# Reshaping an antibody interface on a DUF1643 protein

The target was a DUF1643 domain-containing protein from Eubacteriales, possibly one domain of it, and the binder was an antibody Fv. Every structure and binding outcome described here was computed, not measured.

Target sequence: MSMANTIETNSTVKTTAVFSKNRKDRYLLKAEWDSNKKSFAIIMTFPSSADELTLNQTTMLVSNEAIKNDFGSVSIVNVFSSINNEAPKIDKTNTSIVMRECENADTIIVAYGRNTSHEEEKRTF

Starting design: VH: QVQLVQSGAEVKKPGASVKLSCKASGFTFNTFAISWVRQAPGQGLEWMGEIVLPYGTTNYAQKFQGRVTITADTSTSTAYMELSSLRSEDTAVYYCARGLPLIVPEYPPRIRFLLSSWGQGTLVTVSS VL: DIQMTQSPSSLSASVGDKVTITCHASQGISDNLAWYQQKPGKAPKPLIYAADDLMSGVPSRFSGGGSGADYTLTISSLQPEDFATYYCQQYYSLPLTFGQGTKVEIK

Co-folded model of the target and the binder:
């Protein structure tokens, strides 16, 4: 049984999320669809409620831009790990995961504080 | 593979200037930071400054403020460091290095750069 | 500027020895410390960041410790390729500053 003038395409995306045990912190949201292509990391301010299955608007937009620009993966990491800006704190686990993802990335976008060293300190608060 | 290739050795007289280059490949140049670090013969490492490429902002160690200028040409993926008013104590190997973001996890949070990949170094000799 | 002071300036050790290098900051730096390794004639490479986190590919015999103003680098069982000079570096504030280095030599 064939549908004339149609083609079927498919794709696979491996998604990974890393949370604290109580799930109040999200350290990583990563999607990979082509390991042969360049990797992209983005540092944002606070994680959303999105997880490895449930996307939100921000996650969708970042992933679509990565696809448009011929990347094979995106890693979303944040300055603060607390989900939905609840009880924001800085923790060392977050620092470690941010570095790991940036170390492995071809391209890094800092979406929080575009003047990263000196100027970012002035803008953060 | 990340690679930083620096310009060749220089011999200068006191009072002159030197401009060194650092050509990058294997990563998206304009999304990282480039730092310059020097090492006098038999001595330790000394951070001179950085350019944060997404913003074009520069930060210099106070010791070099006024004598050092760090620039970049994104079209050629090349960073430059110019040091003016050279003295004999400026004799050193000068390294460029790619900076990876490090979050200082303190309030307010700050971003610094880990010097992940280094060029091969450029010897600058200042002698009369 | 934050001054970083390493101890010892040099040491002699044999393959298999445990080696510990200390690094003192002139003020607290809240674990914003990296360690670099430099072999003769080569550029440095990072080993550790955030006081105790290993860079990818760094052997597990390397470890970092300490807090506040006082930090350590430990090599649990020295290997031939570990004879090098080691530098601590704070990244708490600008300018970034290095310790003076610790040369680890074969006995």
């Amino acid at each position: 049984m064939s549908m004339a003038n149609t083609i079927e395409t498919n794709s696979t995306v491996k998604t990974t999320a890393v949370f604290s045990k109580n799930r109040k912190d999200r350290y990583l949201l990563k999607a990979e669809w082509d390991s042969n292509k360049k990797s992209f990391a983005i540092i944002m301010t606070f994680p959303s409620s999105a997880d490895e299955l449930t996307l939100n608007q921000t996650t969708m937009l970042v992933s679509n831009e990565a696809i448009k620009n011929d990347f094979g993966s995106v890693s979303i990491v944040n300055v603060f790990s607390s989900i939905n800006n609840e009880a924001p704190k800085i923790d060392k686990t977050n620092t470690s995961i941010v570095m790991r993802e940036c170390e492995n990335a071809d391209t890094i976008i800092v979406a929080y504080g575009r003047n990263t060293s000196h100027e970012e300190e002035k803008r953060t608060f | 593979q990340v690679q930083l290739v620096q310009s060749g050795a220089e011999v200068k007289k006191p009072g002159a200037s030197v401009k060194l280059s650092c050509k990058a490949s294997g990563f998206t140049f304009n999304t990282f930071a480039i730092s310059w670090v020097r090492q006098a013969p038999g001595q330790g490492l000394e951070w001179m400054g950085e350019i944060v490429l997404p913003y074009g902002t520069t930060n210099y160690a106070q010791k070099f403020q006024g004598r050092v200028t760090i620039t970049a040409d994104t079209s050629t993926s090349t960073a430059y460091m110019e040091l003016s008013s050279l003295r004999s104590e400026d004799t050193a190997v000068y390294y460029c290095a790619r900076g990876l973001p490090l979050i200082v996890p303190e309030y307010p949070p700050r971003i610094r750069f880990l010097l992940s990949s280094w060029g091969q170094g450029t010897l600058v000799t200042v002698s009369s | 500027d934050i001054q970083m002071t390493q101890s010892p300036s040099s040491l002699s050790a044999s393959v298999g020895d445990k080696v510990t290098i200390t690094c003192h900051a002139s003020q607290g730096i809240s674990d914003n410390l990296a360690w670099y390794q430099q072999k003769p004639g080569k550029a440095p490479k990072p080993l550790i960041y955030a006081a105790d986190d290993l860079m990818s590919g760094v052997p597990s015999r390397f470890s970092g410790g300490g807090s506040g103003a006082d930090y350590t680098l430990t090599i649990s069982s020295l290997q031939p390729e570990d004879f090098a000079t080691y530098y601590c570096q704070q990244y708490y504030s600008l300018p970034l500053t290095f310790g003076q280095g610790t040369k680890v030599e074969i006995k």

Residues are numbered sequentially along each chain, without an antibody numbering scheme.

The starting design straddled a target helix and the neighbouring strand. Heavy-chain CDR-H1 and CDR-H2 followed the target from Asp106 to Val110. CDR-H3 lay against Val98, Met99 and Cys102 of the helix and reached the target's loop residues Val79, Phe80 and Ile90. Light-chain CDR-L2 made polar contacts along the helix, with Lys92, Ser96 and Glu103.

Each variant was made from the best design so far, called the template, and compared with it.

## 1. Heavy-chain P54Q and Y55E

In CDR-H2, Pro54 had no steady target contact, while Tyr55 hydrogen-bonded to the backbone of target Val110. The double variant was predicted to bind better and became the template.

The pose shifted, and Gln54 took over the backbone bond while touching target Val110 and Arg123. Glu55 made no lasting contact. A glutamine amide suits an exposed strand backbone, but neither mutation was tested alone, so the credit cannot be divided.

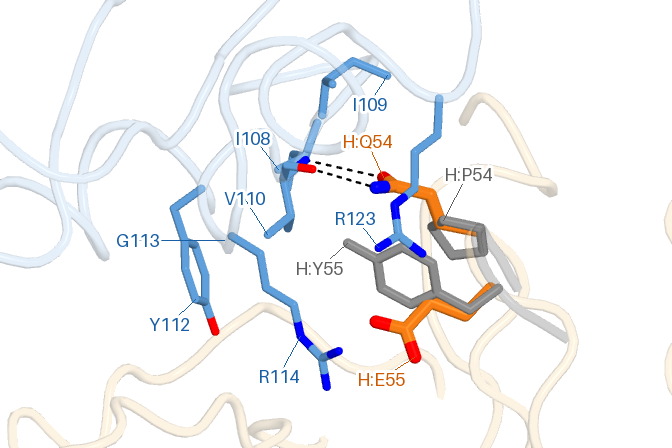
Heavy-chain P54Q and Y55E near target Ile109, Val110 and Arg123, with old side chains gray, new ones orange and target residues blue. Only one of the repeated predictions is pictured each time, with dashes for its possible hydrogen bonds; some don't hold up in repeat predictions, and the text doesn't count them.

## 2. Heavy-chain P105K

Pro105 in CDR-H3 rested against target Ile90. With lysine there, predicted binding improved, and the mutation was carried forward.

Lys105 still touched Ile90. Heavy-chain Pro109 gained contact with Ile90 and a backbone hydrogen bond to target Tyr112, which heavy-chain Ile111 no longer touched. Light-chain Asp53 gained a salt bridge to target Lys92. Since the new lysine formed no salt bridge itself, the benefit may have come from letting the loop settle differently.

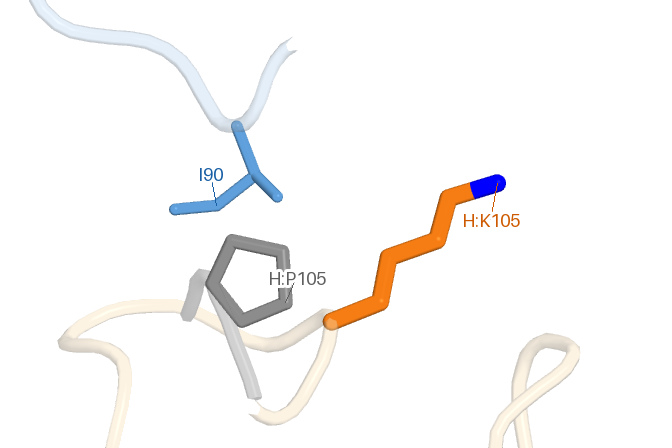
Heavy-chain P105K beside target Ile90, with the old binder laid onto the new pose.

## 3. Light-chain D53W

Asp53 in CDR-L2 held that salt bridge to target Lys92 and a hydrogen bond to Ser96. Computed binding went down with tryptophan, so the template was kept.

Trp53 lay against both residues without the polar bonds, although light-chain Asp31 picked up a salt bridge to Lys92. The large, rigid indole may have fitted this part of the helix too poorly to repay the loss.

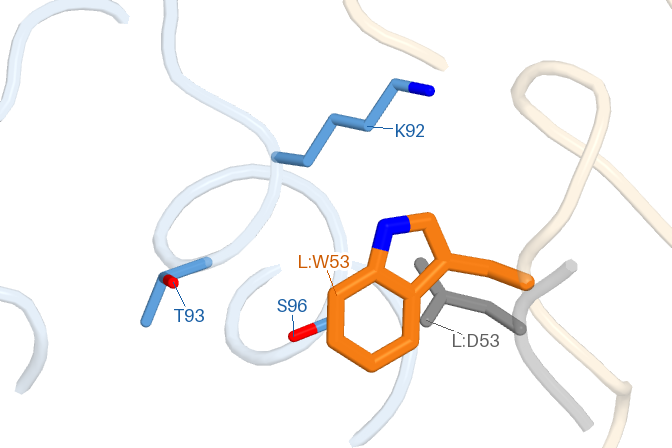
Heavy side chains of the light-chain D53W mutation near target Lys92, Thr93 and Ser96.

## 4. Heavy-chain P101I

Pro101 in CDR-H3 nestled between helix and strands, against target Ile43, Cys102 and Ile108. The isoleucine variant was predicted to bind far worse and was dropped.

The complex could no longer be modelled with confidence. Isoleucine is amply hydrophobic, so the site probably depended on proline's compact ring or its restraint of the backbone.

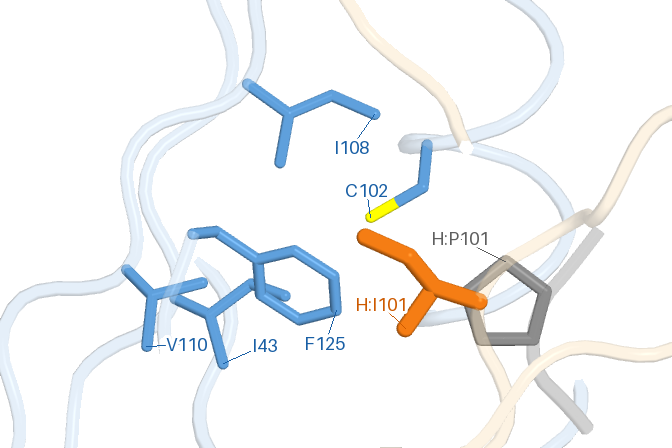
Heavy-chain P101I among target Ile43, Cys102 and Ile108.

## 5. Heavy-chain L100I

Leu100 in CDR-H3 leaned on Met99 and Glu103 of the target helix. Isoleucine left predicted binding about the same, and leucine stayed.

Ile100 kept both contacts and also reached target Ile108. An aliphatic side chain of equal size apparently did the same job.

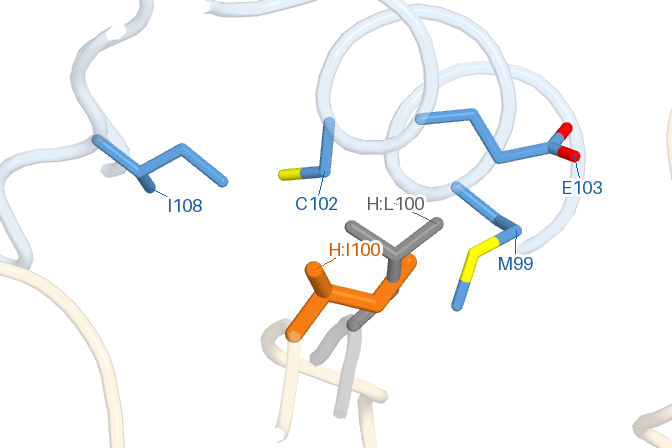
Heavy-chain L100I beside target Met99, Glu103 and Ile108.

## 6. Heavy-chain T31V and L102W

Thr31 in CDR-H1 touched target Thr107 and Ile109 and hydrogen-bonded to the backbone of Ile108, while Leu102 in CDR-H3 met target Met99. Together the mutations were expected to hurt binding severely, and neither was kept.

No reliable pose emerged. Valine lacks threonine's hydroxyl, and tryptophan could crowd the helix, so either or both might have been responsible.

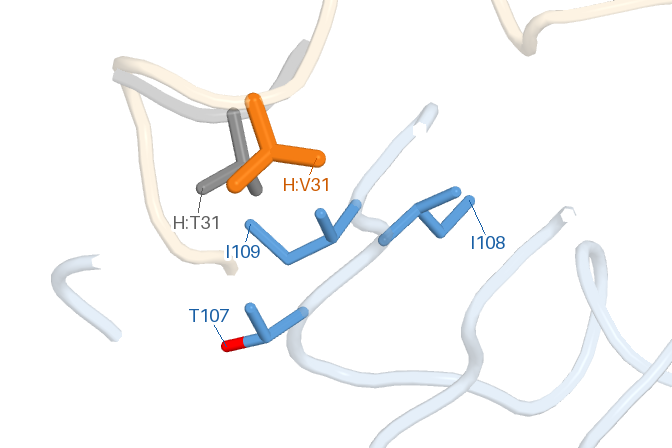
Heavy-chain T31V near target Thr107, Ile108 and Ile109, with the variant laid onto the earlier design's pose.

## 7. Heavy-chain E106F

Glu106 in CDR-H3 only grazed target Ile90. Predicted binding was essentially unchanged with phenylalanine, and the template stood.

The ring found no steady partner, suggesting that this position contributed little.

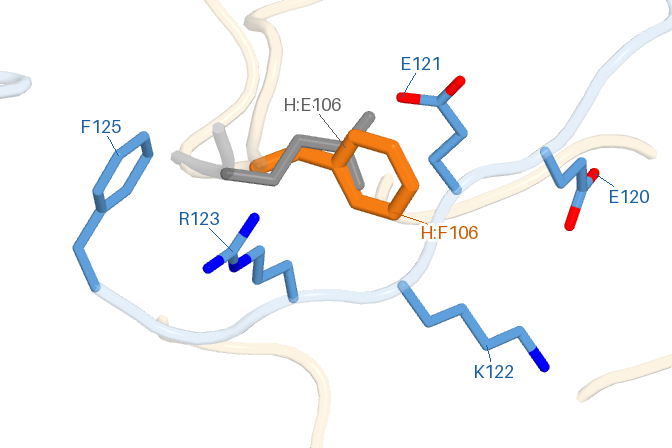
Heavy-chain E106F with target Glu120, Arg123 and Phe125, the old binder laid onto the new pose.

## 8. Heavy-chain F32R and I103Q

Phe32 in CDR-H1 covered target Asp106, Thr107 and Ile108, and Ile103 in CDR-H3 sat among target Val79, Ile90 and Val98. Computed binding fell sharply, and the variant was discarded.

Its placement on the target was uncertain. Both mutations put polar groups where nonpolar side chains had packed, a plausible cost that cannot be assigned to either alone.

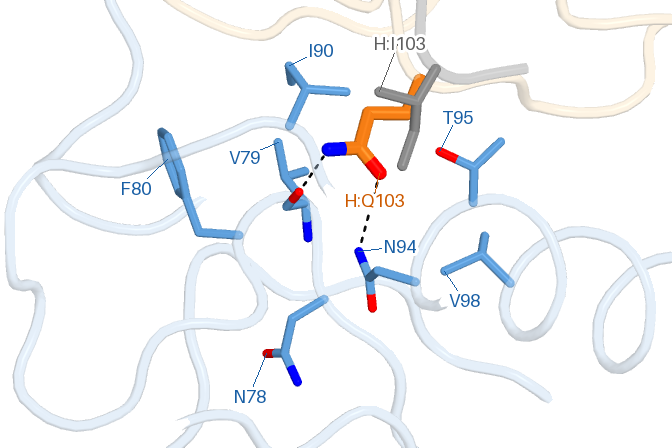
Heavy-chain I103Q among target Val79, Ile90 and Val98.

## 9. Heavy-chain P101A

This mutation put alanine in place of the proline that touched target Ile43, Cys102 and Ile108. Predicted binding was greatly reduced, so proline remained.

Again the model gave no trustworthy pose. With a smaller residue faring like a larger one, crowding alone seemed an unlikely explanation.

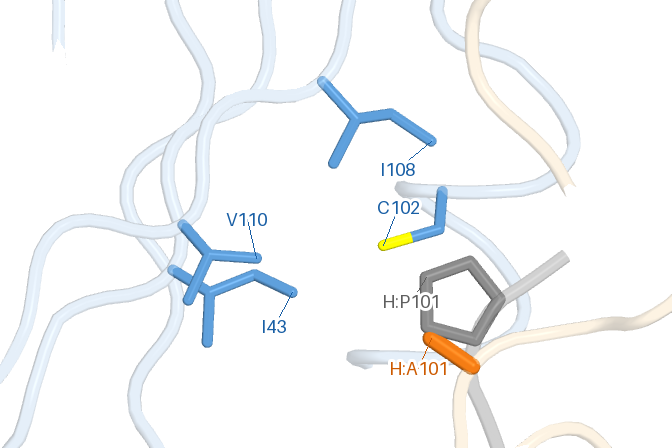
Heavy-chain P101A near target Ile43, Cys102 and Ile108.

## 10. Heavy-chain L100V

Valine shortened the side chain lying against target Met99 and Glu103. This variant was predicted to bind worse and was set aside.

Val100 touched Met99 and Cys102 but no longer Glu103. Heavy-chain Pro101 lost target Cys102, heavy-chain Thr31 lost Ile109, and light-chain Ser56 lost its backbone bond to Glu103, although light-chain Tyr49 gained contacts with Ser96. Because isoleucine had been tolerated, the problem was probably size more than branching.

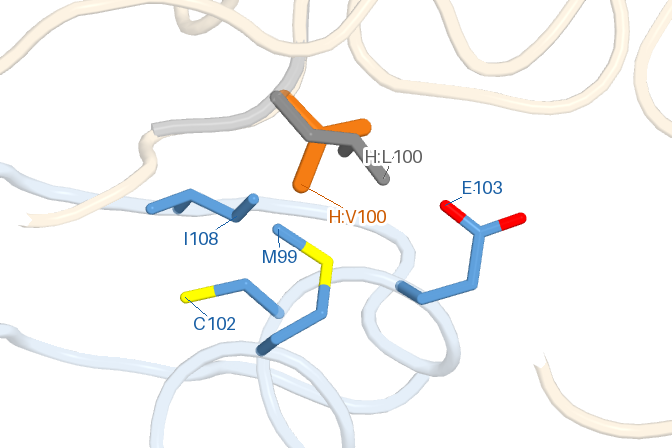
Heavy-chain L100V beside target Met99, Cys102 and Glu103.

## 11. Heavy-chain T31I

Thr31, which touched target Thr107 and Ile109 and bonded to the Ile108 backbone, was now replaced on its own. Isoleucine was expected to hurt binding badly and was not adopted.

The pose moved, and Ile31 had no stable contact. Heavy-chain Thr28 lost its backbone bond to target Asp106 and its packing against Thr107, and heavy-chain Phe32 lost Asp106. The hydroxyl, absent from the earlier valine too, probably helped hold CDR-H1 against the strand.

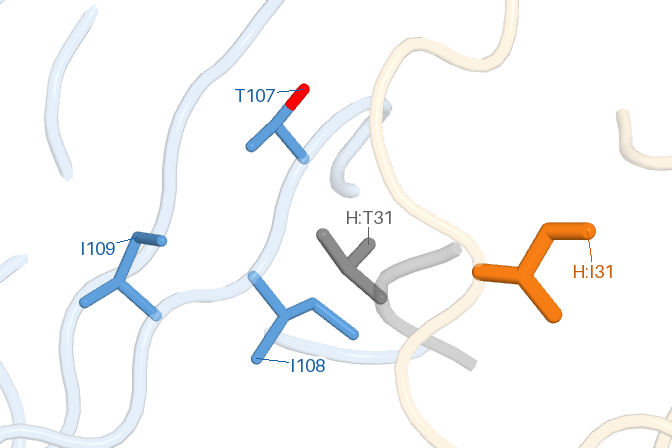
Heavy-chain T31I beside target Thr107, Ile108 and Ile109.

## 12. Heavy-chain I103T

Ile103 bridged target Val79, Ile90 and Val98. With threonine, computed binding went far down, leaving the template in place.

No dependable pose was found. Threonine keeps the branching but is smaller and more polar, so this greasy patch likely needed a full hydrophobic side chain, consistent with the glutamine-containing variant.

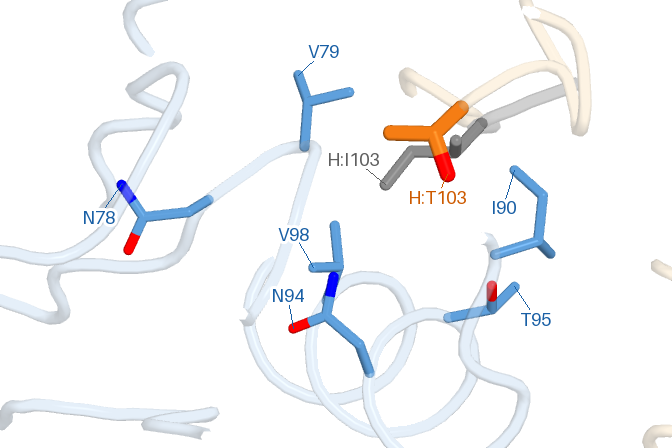
Heavy-chain I103T among target Val79, Ile90 and Val98.

## 13. Heavy-chain P101L

Leucine replaced the proline seated against target Ile43, Cys102 and Ile108. The variant was predicted to bind much worse and went no further.

As with isoleucine and alanine, the pose could not be settled. This strengthened the inference that proline's geometry mattered beyond its hydrophobicity.

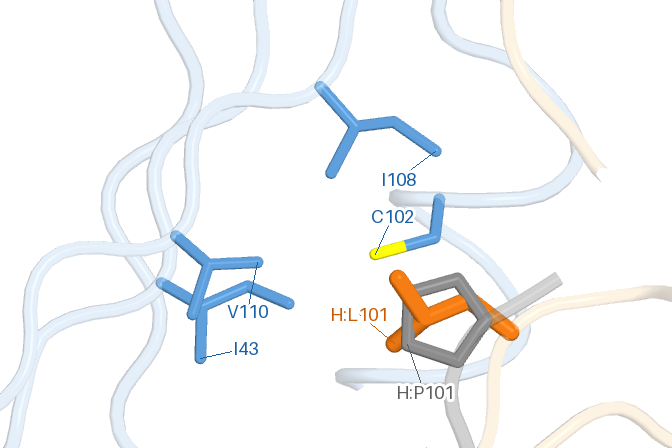
Heavy-chain P101L among target Ile43, Cys102 and Ile108.

## 14. Heavy-chain F27N

Phe27 in CDR-H1 made only glancing contact with target Asp106. Asparagine made little difference to predicted binding and was not retained.

Asn27 touched target Lys38, while heavy-chain Thr28 traded its hydrogen bonds to Asp106 and Thr107 for simple packing against Asp106. The contacts do not show why that loss cost so little.

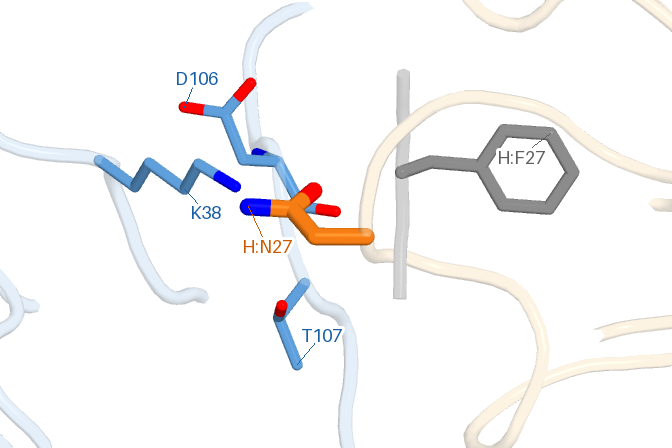
Heavy-chain F27N near target Lys38, Asp106 and Thr107.

## 15. Heavy-chain T28S

Thr28 in CDR-H1 paired its backbone with that of target Asp106, made side-chain hydrogen bonds to Asp106 and Thr107, and lay against Thr107. Computed binding held about level with serine, so threonine stayed.

Ser28 kept the backbone pairing and the Thr107 contact but lost the side-chain bonds, which were apparently dispensable.

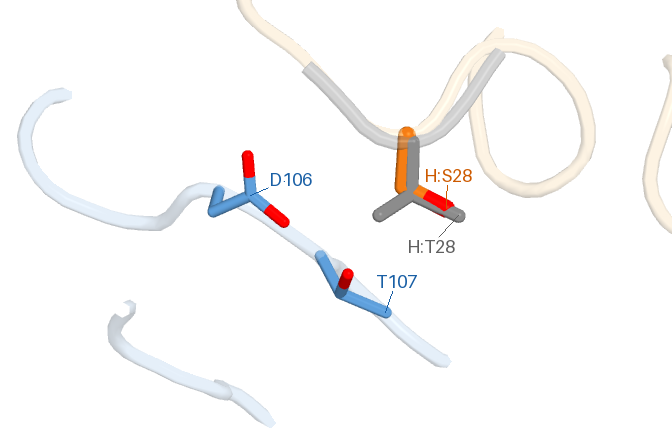
Heavy-chain T28S beside target Asp106 and Thr107.

## 16. Light-chain D53L

Leucine replaced the aspartate that bonded to target Lys92 and Ser96. Predicted binding improved, and this variant became the template.

Leu53 fitted against target Lys92, Thr95 and Ser96. Light-chain Asp31 gained a salt bridge to Lys92 and light-chain Asp52 packed against that lysine, while light-chain Ser56 lost its backbone bond to Glu103. Tryptophan had also brought in the Asp31 bridge, so the difference probably lay in leucine's smaller size and its contact with Thr95.

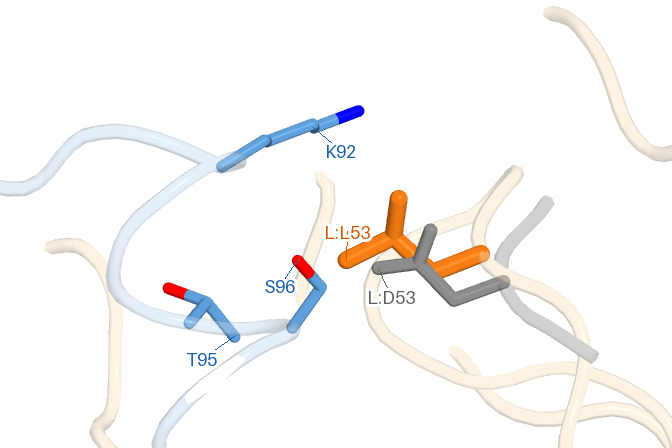
Light-chain D53L against target Lys92, Thr95 and Ser96.

## The final design

The best design carried heavy-chain P54Q, Y55E and P105K with light-chain D53L. It was predicted to bind far better than the start, with a confidently modelled interface.

Final design: VH: QVQLVQSGAEVKKPGASVKLSCKASGFTFNTFAISWVRQAPGQGLEWMGEIVLQEGTTNYAQKFQGRVTITADTSTSTAYMELSSLRSEDTAVYYCARGLPLIVKEYPPRIRFLLSSWGQGTLVTVSS VL: DIQMTQSPSSLSASVGDKVTITCHASQGISDNLAWYQQKPGKAPKPLIYAADLLMSGVPSRFSGGGSGADYTLTISSLQPEDFATYYCQQYYSLPLTFGQGTKVEIK

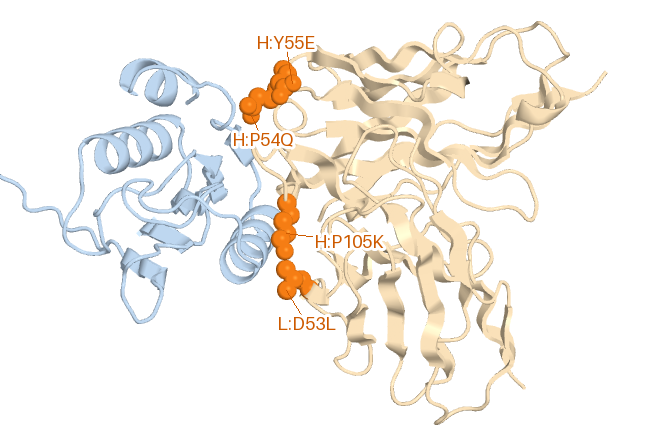
The final complex, with the target pale blue, the binder pale orange and side chains that differ from the start as orange spheres.

## What this target wants from a binder

The predictions favored a closely fitted hydrophobic core from heavy-chain CDR-H3: Pro101 against target Ile43, Cys102 and Ile108, Ile103 against Val79, Ile90 and Val98, and leucine or isoleucine at position 100 over Met99 and Glu103. Lysine was preferred to proline at heavy-chain 105, possibly through loop shape.

Along the target strand, they favored side chains that hydrogen-bond to backbone: heavy-chain Thr31 to Ile108, and Gln54, tested only with Glu55, to Val110. On the target helix, they favored a medium aliphatic residue at light-chain 53, with light-chain Asp31 and Asp52 pairing with Lys92. Heavy-chain positions 27, 28 and 106 tolerated the mutations tried without gaining from them.

The predictions argued against replacing heavy-chain Pro101, removing the hydroxyl at heavy-chain 31, shortening heavy-chain 100, making heavy-chain 103 smaller and more polar, or putting tryptophan at light-chain 53.